Mutating a minibinder against a Devosia VOC family protein

The target, a VOC family protein from Devosia or possibly one domain of it, asks a helical binder to cover a chemically mixed surface. Its strands expose nonpolar side chains among polar ones, and the bordering loops offer charges and backbone groups. A binder has to bury the nonpolar parts without leaving polar atoms stranded, away from both water and a partner.

Target sequence: MKLNHANLAVVDVGATIAFFERFLGFTVLANRNDAFAVLDDGHGFVFNLMVPAKGEVVAYSRNFHLGFFVADEAAVRDKHAELTDAGVETGDVQFHKRGPTGSVGFYCMTPGGFLIEVAANL

Starting design, a 67-residue minibinder: SENIFEKLIKAGKRGGQSRPEIEAFLQSQVRAMQDFIERNGDDDDDDDDEAFFDEEELERAMKAYAQ

Here is the predicted structure of the unmutated complex.
Amino acid sequence: MKLNHANLAVVDVGATIAFFERFLGFTVLANRNDAFAVLDDGHGFVFNLMVPAKGEVVAYSRNFHLGFFVADEAAVRDKHAELTDAGVETGDVQFHKRGPTGSVGFYCMTPGGFLIEVAANL
Amino acid sequence: SENIFEKLIKAGKRGGQSRPEIEAFLQSQVRAMQDFIERNGDDDDDDDDEAFFDEEELERAMKAYAQ
């Protein structure tokens, strides 16, 4: 059993599609008028984005995020620079002493109203 | 032109999923689409946004994958 798909209601579907396509390497498999979209990460994970249900407000918990592991600290810093250079609201690169080797990463706000984390084990 | 179900089958194959897993995944995508229409559309009729949900396209994609 593996986690192979997720569905999220997001603040701005069109902007979120563009963000995941440009910065995170997702491919758009379908997009219905920026109201419902199906994205593919290229590794077998399918990510659906949709407008909220009628009357629903999109608000994520402050700790909610989607995590992306990259190969090493250099890859973390390269992605951080790419996002910052594009004007994206991006947190600072931080080190954490959890686990046997520690980790390095940052959080970034997406147009969907939720955070992503880009991180690597040290 | 490649339909959404053919694209989803390819995505599942790239993820190393077995045929039964891909079949279940396609059904879950159909259900997500139906649930979305029900919550955000009305029952009026339709529109058919089902350009992404076409049972004939699904059946065709599944037949091609079967062999």
């Amino acid at each position: 059993m593996k986690l192979n798909h997720a569905n999220l209601a997001v603040v701005d579907v069109g902007a979120t599609i563009a963000f995941f396509e440009r910065f995170l390497g997702f491919t758009v498999l379908a997009n219905r008028n920026d109201a419902f979209a199906v994205l593919d990460d290229g590794h077998g994970f399918v990510f659906n984005l949709m407008v909220p249900a009628k009357g629903e407000v999109v608000a994520y918990s402050r700790n909610f995020h989607l995590g992306f592991f990259v190969a090493d600290e250099a890859a973390v810093r390269d992605k951080h620079a790419e996002l910052t250079d594009a004007g994206v609201e991006t947190g600072d690169v931080q080190f954490h002493k959890r686990g046997p080797t520690g980790s390095v990463g940052f959080y970034c706000m997406t147009p969907g109203g939720f955070l992503i984390e880009v991180a690597a084990n040290l | 032109s490649e339909n959404i179900f053919e694209k989803l089958i390819k995505a599942g194959k790239r993820g190393g999923q077995s045929r039964p897993e891909i079949e279940a995944f396609l059904q879950s995508q159909v259900r997500a689409m139906q649930d979305f229409i029900e919550r955000n559309g009305d029952d009026d009729d339709d529109d058919d946004d089902e350009a992404f949900f076409d049972e004939e396209e699904l059946e065709r994609a599944m037949k091609a994958y079967a062999q």

All structures and binding effects here come from computed models of the complex, not from measurement. Target residues are labelled as such, and all others belong to the binder.

1. The first mutant has arginine in place of Leu8 and tyrosine in place of Phe25. Leu8, in helix 1, rests against target Leu29 and Val46, and Phe25, in helix 2, against target His5 and Val46. The predicted affinity falls far behind that of the starting design. The model finds no reliable placement for this binder. A charge or a hydroxyl may be costly to bury near target Val46, but the two effects cannot be separated.

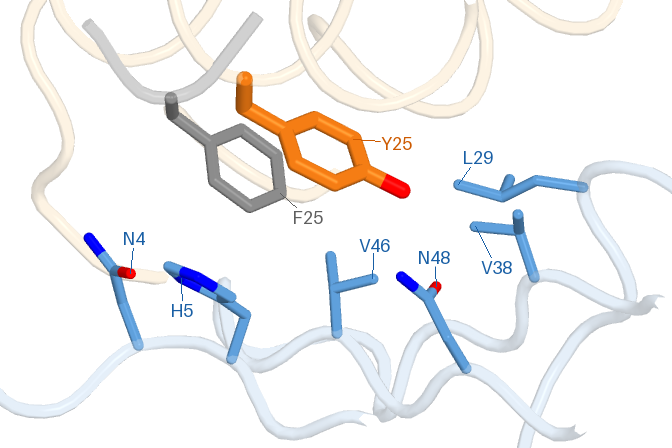
Tyrosine in place of Phe25 near target His5, Val46 and Asn48, with the old side chain gray, the new one orange and target residues blue. In every panel, a dashed line is a polar contact in that particular model; the description keeps to bonds found in a majority of the models.

2. Alanine goes in place of both Gly15, whose backbone hydrogen-bonds to target Lys2 from helix 1, and Arg39, which lies against target Ala53 from helix 2. This mutant should bind about as avidly as the starting design, which is retained. Ala15 grazes target His43 and Gly44, and Ala39 grazes target Ala53 and Lys54. Asn40 loses its hydrogen bond to the backbone of target Pro52, while the backbone of Phe52 gains one to target Arg32. These small changes may offset each other.

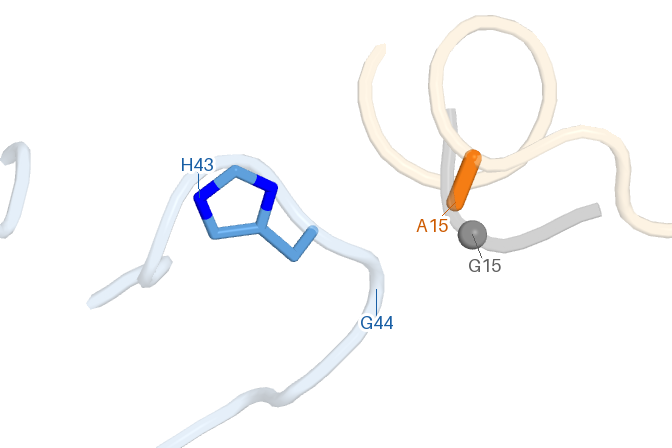
Alanine in place of Gly15, beside target His43 and Gly44.

3. Next come isoleucine in place of Leu8, glutamate in place of Gln17 and leucine in place of Phe25. Leu8 and Phe25 both cover target Val46, and Gln17, in the loop after helix 1, hydrogen-bonds to the backbone of target Gly44. According to the prediction, this variant binds worse than the starting design. Its position on the target is uncertain, so contacts offer no explanation. Positions 8 and 25 remain nonpolar, so their shape may matter, or the new charge at 17 may be responsible.

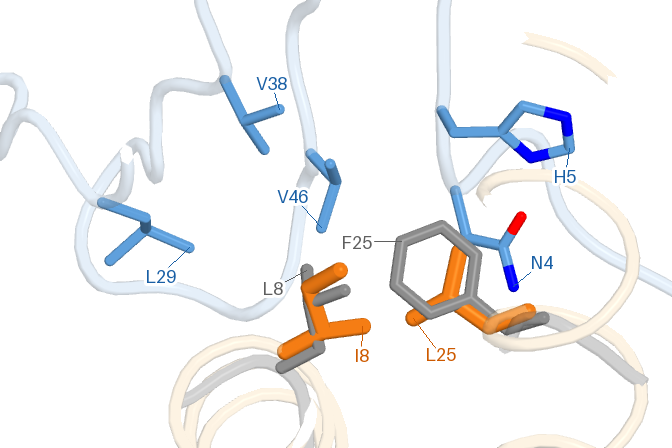
Leucine in place of Phe25 and isoleucine in place of Leu8, near target His5, Leu29 and Val46.

4. This mutant carries isoleucine in place of Gly16, a loop residue with no lasting target contact, and phenylalanine in place of Arg39, the neighbor of target Ala53. Predicted affinity worsens greatly, and the starting design stays. Again no dependable binding mode emerges. The loop may need a backbone shape that glycine allows and isoleucine resists, though the new ring at 39 could also be at fault.

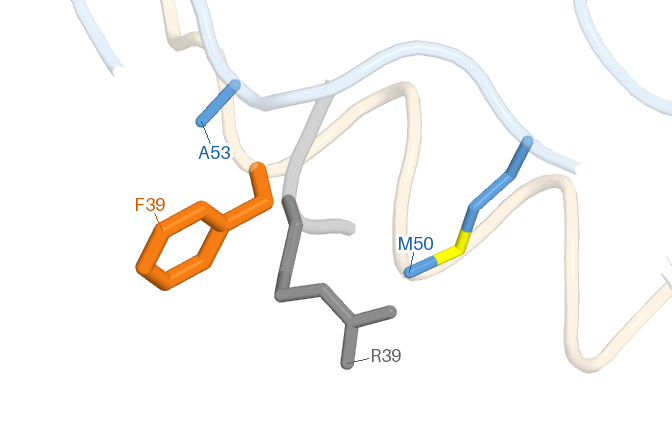
Phenylalanine in place of Arg39, near target Met50 and Ala53.

5. Serine goes in place of Gln17, and glutamine in place of both Arg39 and Phe52. The old residues meet target Gly44, Ala53 and, from helix 3, Arg32, respectively. In the model, this binder grips about as well as the starting design, which stands. Ser17 only skims target Lys2 and Asn4, Gln39 target Met50, Ala53 and Lys54, and Gln52 target Arg32. Asn40 loses its backbone partner again. The contacts given up probably contribute little.

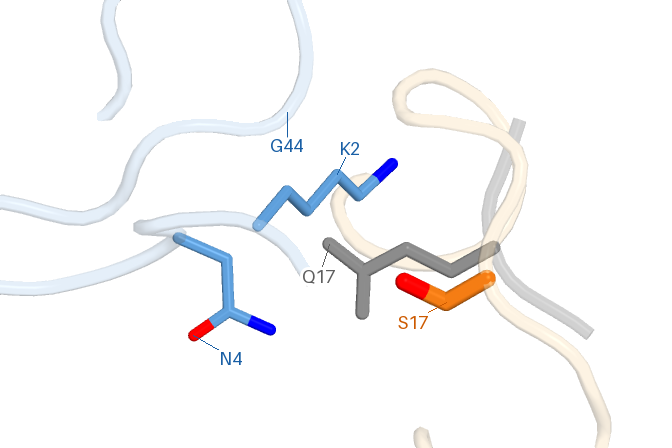
Serine in place of Gln17, with target Lys2, Asn4 and Gly44.

6. Both mutations lie in helix 2: methionine in place of Phe25, which covers target His5 and Val46, and histidine in place of Asn40, which hydrogen-bonds to the backbone of target Pro52. The computed affinity far exceeds that of the starting design, and this becomes the best design so far. Met25 keeps both partners and adds target Asn4. His40 lies along target Val51, Pro52 and Ala53 and hydrogen-bonds to their backbone. Elsewhere, Ala11 meets target Asp40, and Gln17 and Ser28 hydrogen-bond to target Lys2 and His5, respectively. Flexible methionine may settle better against the strands, while histidine offers the loop both a flat face and polar nitrogens. Neither can be credited alone.

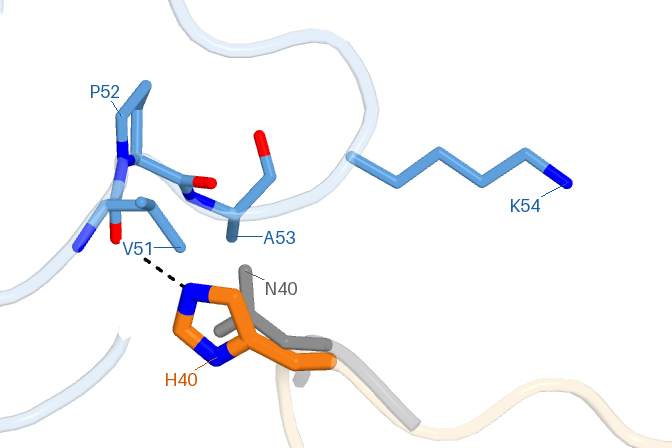
Histidine in place of Asn40, beside target Val51, Pro52 and Ala53.

7. Tyrosine goes in place of Gln17, now bonded to target Lys2, and methionine in place of Phe36, which spans target Ala35, Phe36, Met50 and Val51 from helix 2. The mutant should bind far less avidly than the best design so far. Tyr17 leans on target Asn4 and Gly44 without the hydrogen bond, and Met36 reaches only target Ala35 and Phe36. A broad ring may be needed to cover this nonpolar patch, although the tyrosine could share the blame.

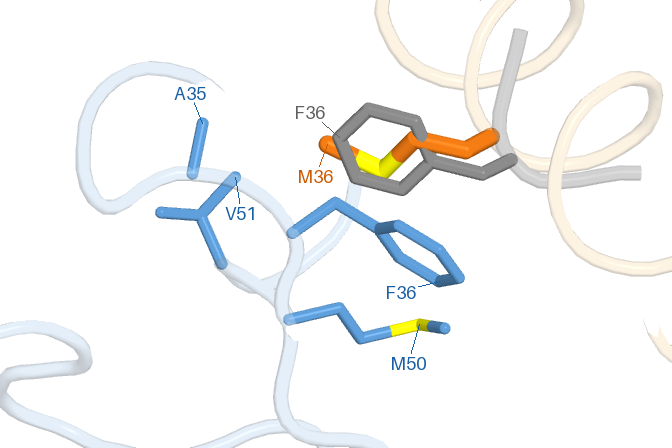
Methionine in place of binder Phe36, facing target Ala35, Phe36, Met50 and Val51.

8. This mutant has asparagine in place of Gln29, which hydrogen-bonds to target Asn48 from helix 2, and serine in place of Ala51, which grazes target Arg32 from helix 3. It is predicted to bind far worse than the best design so far. Asn29 makes only glancing contact with target Val38, Val46 and Asn48, and Ser51 makes none that persists. The likelier cause is that an amide one carbon shorter cannot reach its partner, and sits unsatisfied beside nonpolar residues.

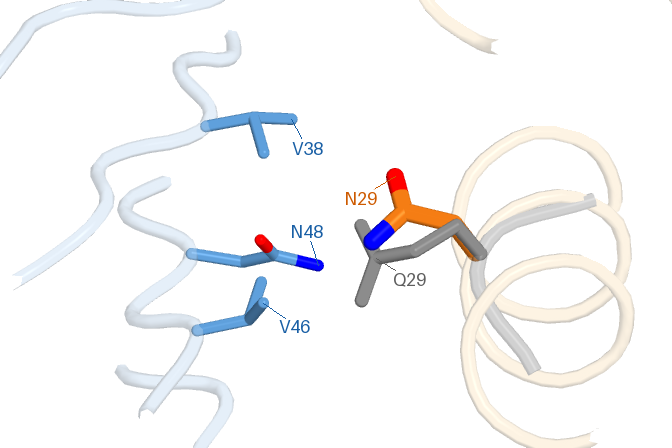
Asparagine in place of Gln29, near target Val38, Val46 and Asn48.

9. The mutations are valine in place of Ile4, alanine in place of Gly15 and glutamate in place of Arg39. Ile4, in helix 1, sits against target Leu29, Ala30 and Val38, Gly15 skims target His43 and Gly44, and Arg39 skims target Ala53 and Lys54. Predicted affinity improves, and all three are carried forward. Val4 keeps the same partners, Ala15 rests its methyl on target His43, and Glu39 grazes target Ala53. Gln17 switches from target Lys2 back to the Gly44 backbone, and the contacts Ala11 and Ser28 had gained disappear. Helix 1 may seat more snugly, but Ala15 was also in a neutral pair in mutant 2, and the contacts do not clearly explain the gain.

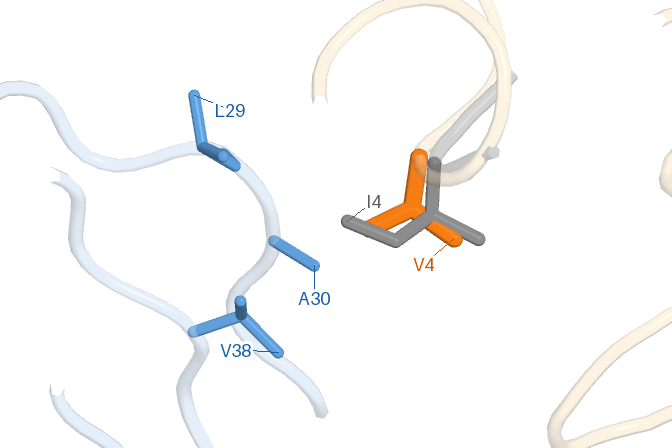
Valine in place of Ile4, against target Leu29, Ala30 and Val38.

10. Threonine goes in place of Met25, which covers target Asn4, His5 and Val46, and isoleucine in place of His40, which holds the target loop from Val51 to Ala53. This binder is expected to grip worse than the best design so far. Thr25 hydrogen-bonds to target Asn4 but gives up the packing, and Ile40 loses steady contact altogether, although Ala11 regains target Asp40. Threonine is probably too short for its site, and the isoleucine side chain cannot hydrogen-bond to the loop.

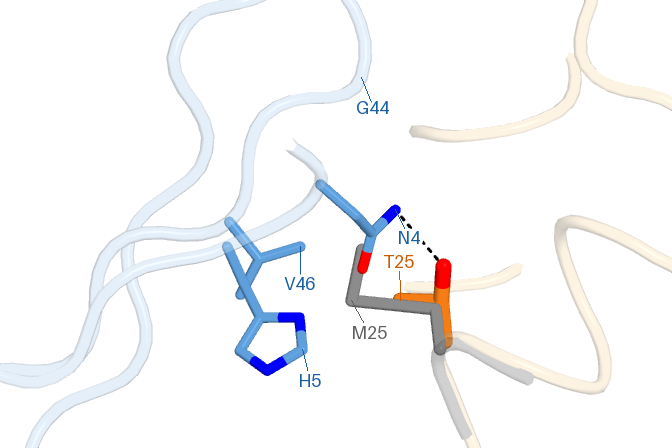
Threonine in place of Met25, near target Asn4, His5 and Val46.

11. Helix 2 receives threonine in place of Ser28 and isoleucine in place of Ala32. Ser28 only brushes target His5, and Ala32 brushes target Asn7, Phe36 and Asn48. The predicted affinity surpasses that of the best design so far, and both mutations are kept. Thr28 now presses on target His5, and Ile32 on target Phe36 and Asn48. Ala11 meets target Asp40 again, Gln29 slips off target Val46, and Glu39 comes near the like charge of target Glu56. The larger side chains probably fill gaps between helix and strands, though their shares are unknown.

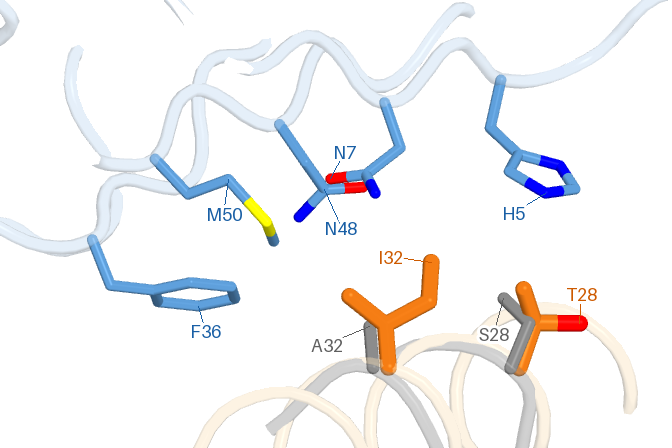
Isoleucine in place of Ala32 and threonine in place of Ser28, facing target His5, Phe36 and Asn48.

12. Proline goes in place of Asp44, in the loop after helix 2, and arginine in place of Glu56, in helix 4. Neither old residue holds the target. The mutant should bind much as the best design so far does, and is not adopted. Neither new residue engages the target either, which probably explains the tie. Arg14 forms a salt bridge with target Asp40 and His40 shifts its packing from target Ala53 to Val51, to no evident net effect.

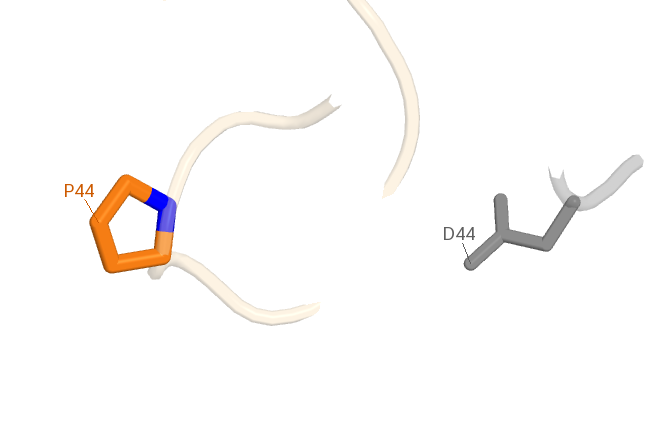
Proline in place of Asp44, with the old binder laid onto the new pose and no target residue near enough to draw.

13. This mutant has leucine in place of Asp48 in helix 3, with glutamate in place of Ala64 and leucine in place of Tyr65 in helix 4. None of these positions has a lasting target contact. The prediction shows no real difference from the best design so far, which stays. The new side chains also remain off the interface, where their chemistry appears to matter little.

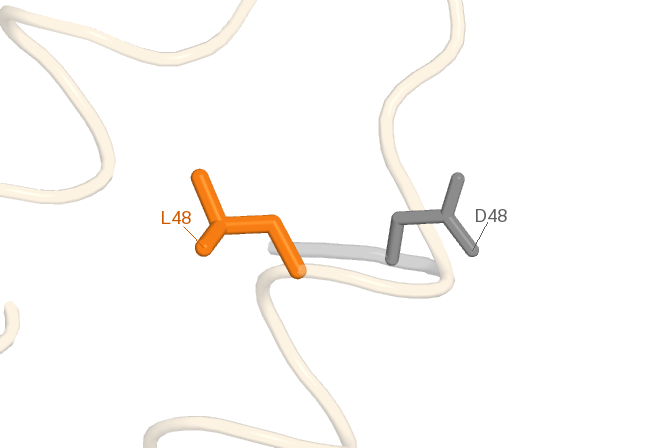
Leucine in place of Asp48, with no target residue near enough to draw.

14. Alanine goes in place of Asp46, in the acidic loop, alongside leucine in place of Tyr65. Neither old residue steadily meets the target. Predicted affinity is maintained, and the best design so far is unchanged. The replacements make no lasting contact, and His40 adds packing against target Val51 without apparent benefit. The charge at 46 seems dispensable.

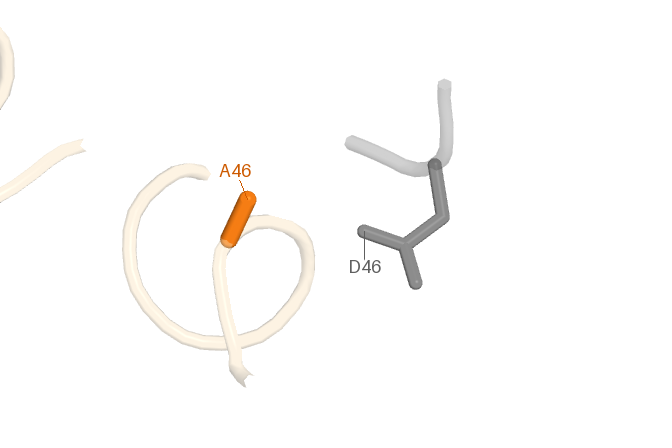
Alanine in place of Asp46, with the old binder laid onto the new pose and no target residue in range.

15. The mutations are glutamine in place of Glu6, in helix 1, and proline in place of Asp44, both at positions free of steady target contact. The modelled grip is about the same as that of the best design so far, and neither is kept. Both new residues stay unengaged, so the two lost charges probably face solvent.

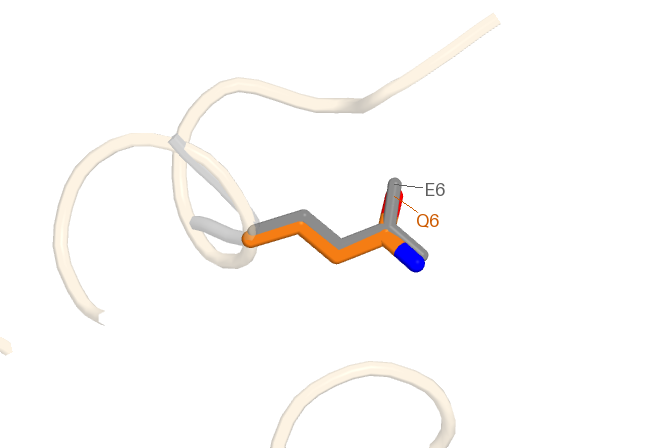
Glutamine in place of Glu6, with no target residue close by.

16. Alanine goes in place of Leu8, which covers target Leu29 and Val46, and arginine in place of Glu57, which skims target Arg32 from helix 4. The computed affinity trails that of the best design so far. Ala8 just reaches target Leu29, and Arg57 has no stable contact. Val4 leaves target Val38, Gln17 loses its bond to target Gly44, and Glu21 loses a salt bridge with target Lys2. New packing of Gln29 against target Val46 and Asp49 against target Arg32 does not compensate. Shortening Leu8 plausibly opens a hollow and unsettles helix 1, though Arg57 may also be repelled by target Arg32.

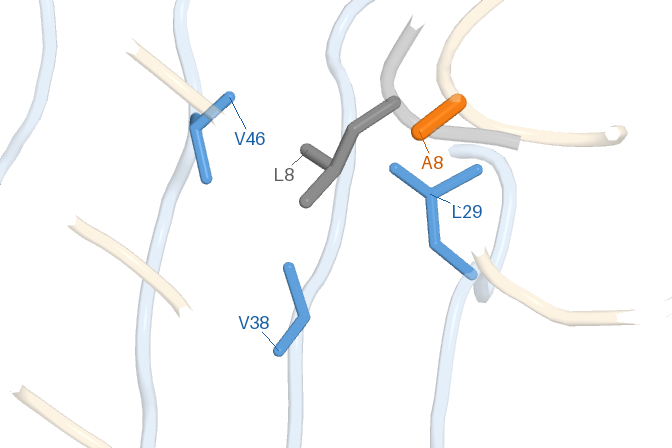
Alanine in place of Leu8, near target Leu29, Val38 and Val46.

17. This mutant has lysine in place of Arg19, early in helix 2, and glutamate in place of Ala64. Neither position steadily touches the target. It should bind about as avidly as the best design so far, which is retained. The new residues stay clear too. Glu39 is no longer close to target Glu56, and the tie suggests that this repulsion is mild.

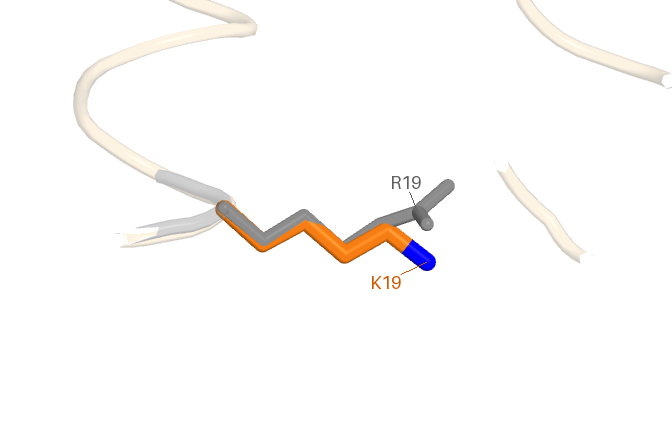
Lysine in place of Arg19, with no target residue within drawing range.

18. Leucine in place of Asp48 is paired with arginine in place of Lys63, in helix 4, both old residues lacking a steady target partner. According to the prediction, the variant binds much like the best design so far, so it is set aside. Neither replacement finds a partner. The backbone of Ala51 gains a hydrogen bond to target Arg32 and Glu39 again parts from target Glu56, changes apparently too peripheral to matter.

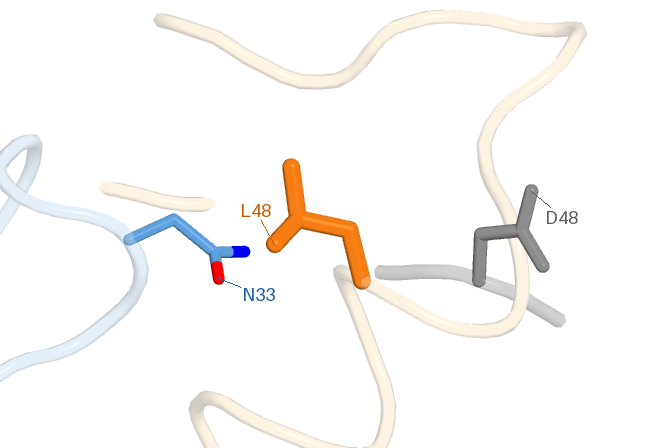
Leucine in place of Asp48 near target Asn33, with the old binder laid onto the new pose.

19. The mutations are asparagine in place of Asp35, glutamate in place of Phe52 and leucine in place of Tyr65. Asp35, in helix 2, and Tyr65 make no lasting contact, while Phe52 lies against target Arg32 and Phe36. Predicted affinity holds about level with the best design so far, which stays. None of the new residues engages the target. As in mutant 5, the ring at 52 seems to add little despite its contacts.

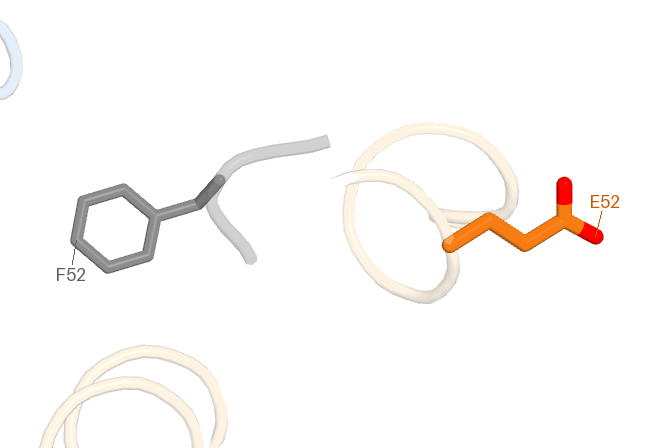
Glutamate in place of Phe52, with the old binder laid onto the new pose and no target residue near enough to draw.

The best design overall is mutant 11, which carries Val4, Ala15, Met25, Thr28, Ile32, Glu39 and His40. It is predicted to bind far better than the starting design, through a confidently modelled interface.

Final sequence: SENVFEKLIKAGKRAGQSRPEIEAMLQTQVRIMQDFIEEHGDDDDDDDDEAFFDEEELERAMKAYAQ

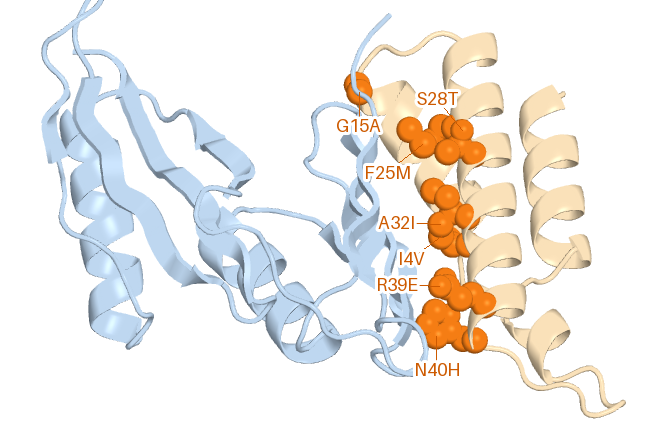
The final complex, with the target pale blue, the binder pale orange and the side chains that differ from the start as orange spheres.

The predictions favor a binder that covers the target's strands with closely fitted side chains from helices 1 and 2. Since mutations always come in groups, the preference at each position is an inference. In helix 1, the favored residues are valine at 4 and leucine at 8 over target Leu29, Ala30, Val38 and Val46, with alanine at 15 against target His43. In helix 2, they are flexible methionine at 25 over target Asn4, His5 and Val46, gap-filling threonine at 28 and isoleucine at 32, and a phenylalanine ring at 36, which joins Met33 on target Phe36. The favored polar anchors are glutamine at 29, long enough to reach target Asn48, and histidine at 40, bonded to the backbone of target Val51 and Pro52.

The predictions argue against shortening 8, 25 or 29, placing a charge or isoleucine at 8, removing the ring at 36, or making 40 purely nonpolar. Bulky residues at 16, 17 and 39 also appear only in mutants predicted to bind much worse. Position 52 and most tested sites in the acidic loop and the later helices tolerate substitution, but offer no predicted gain.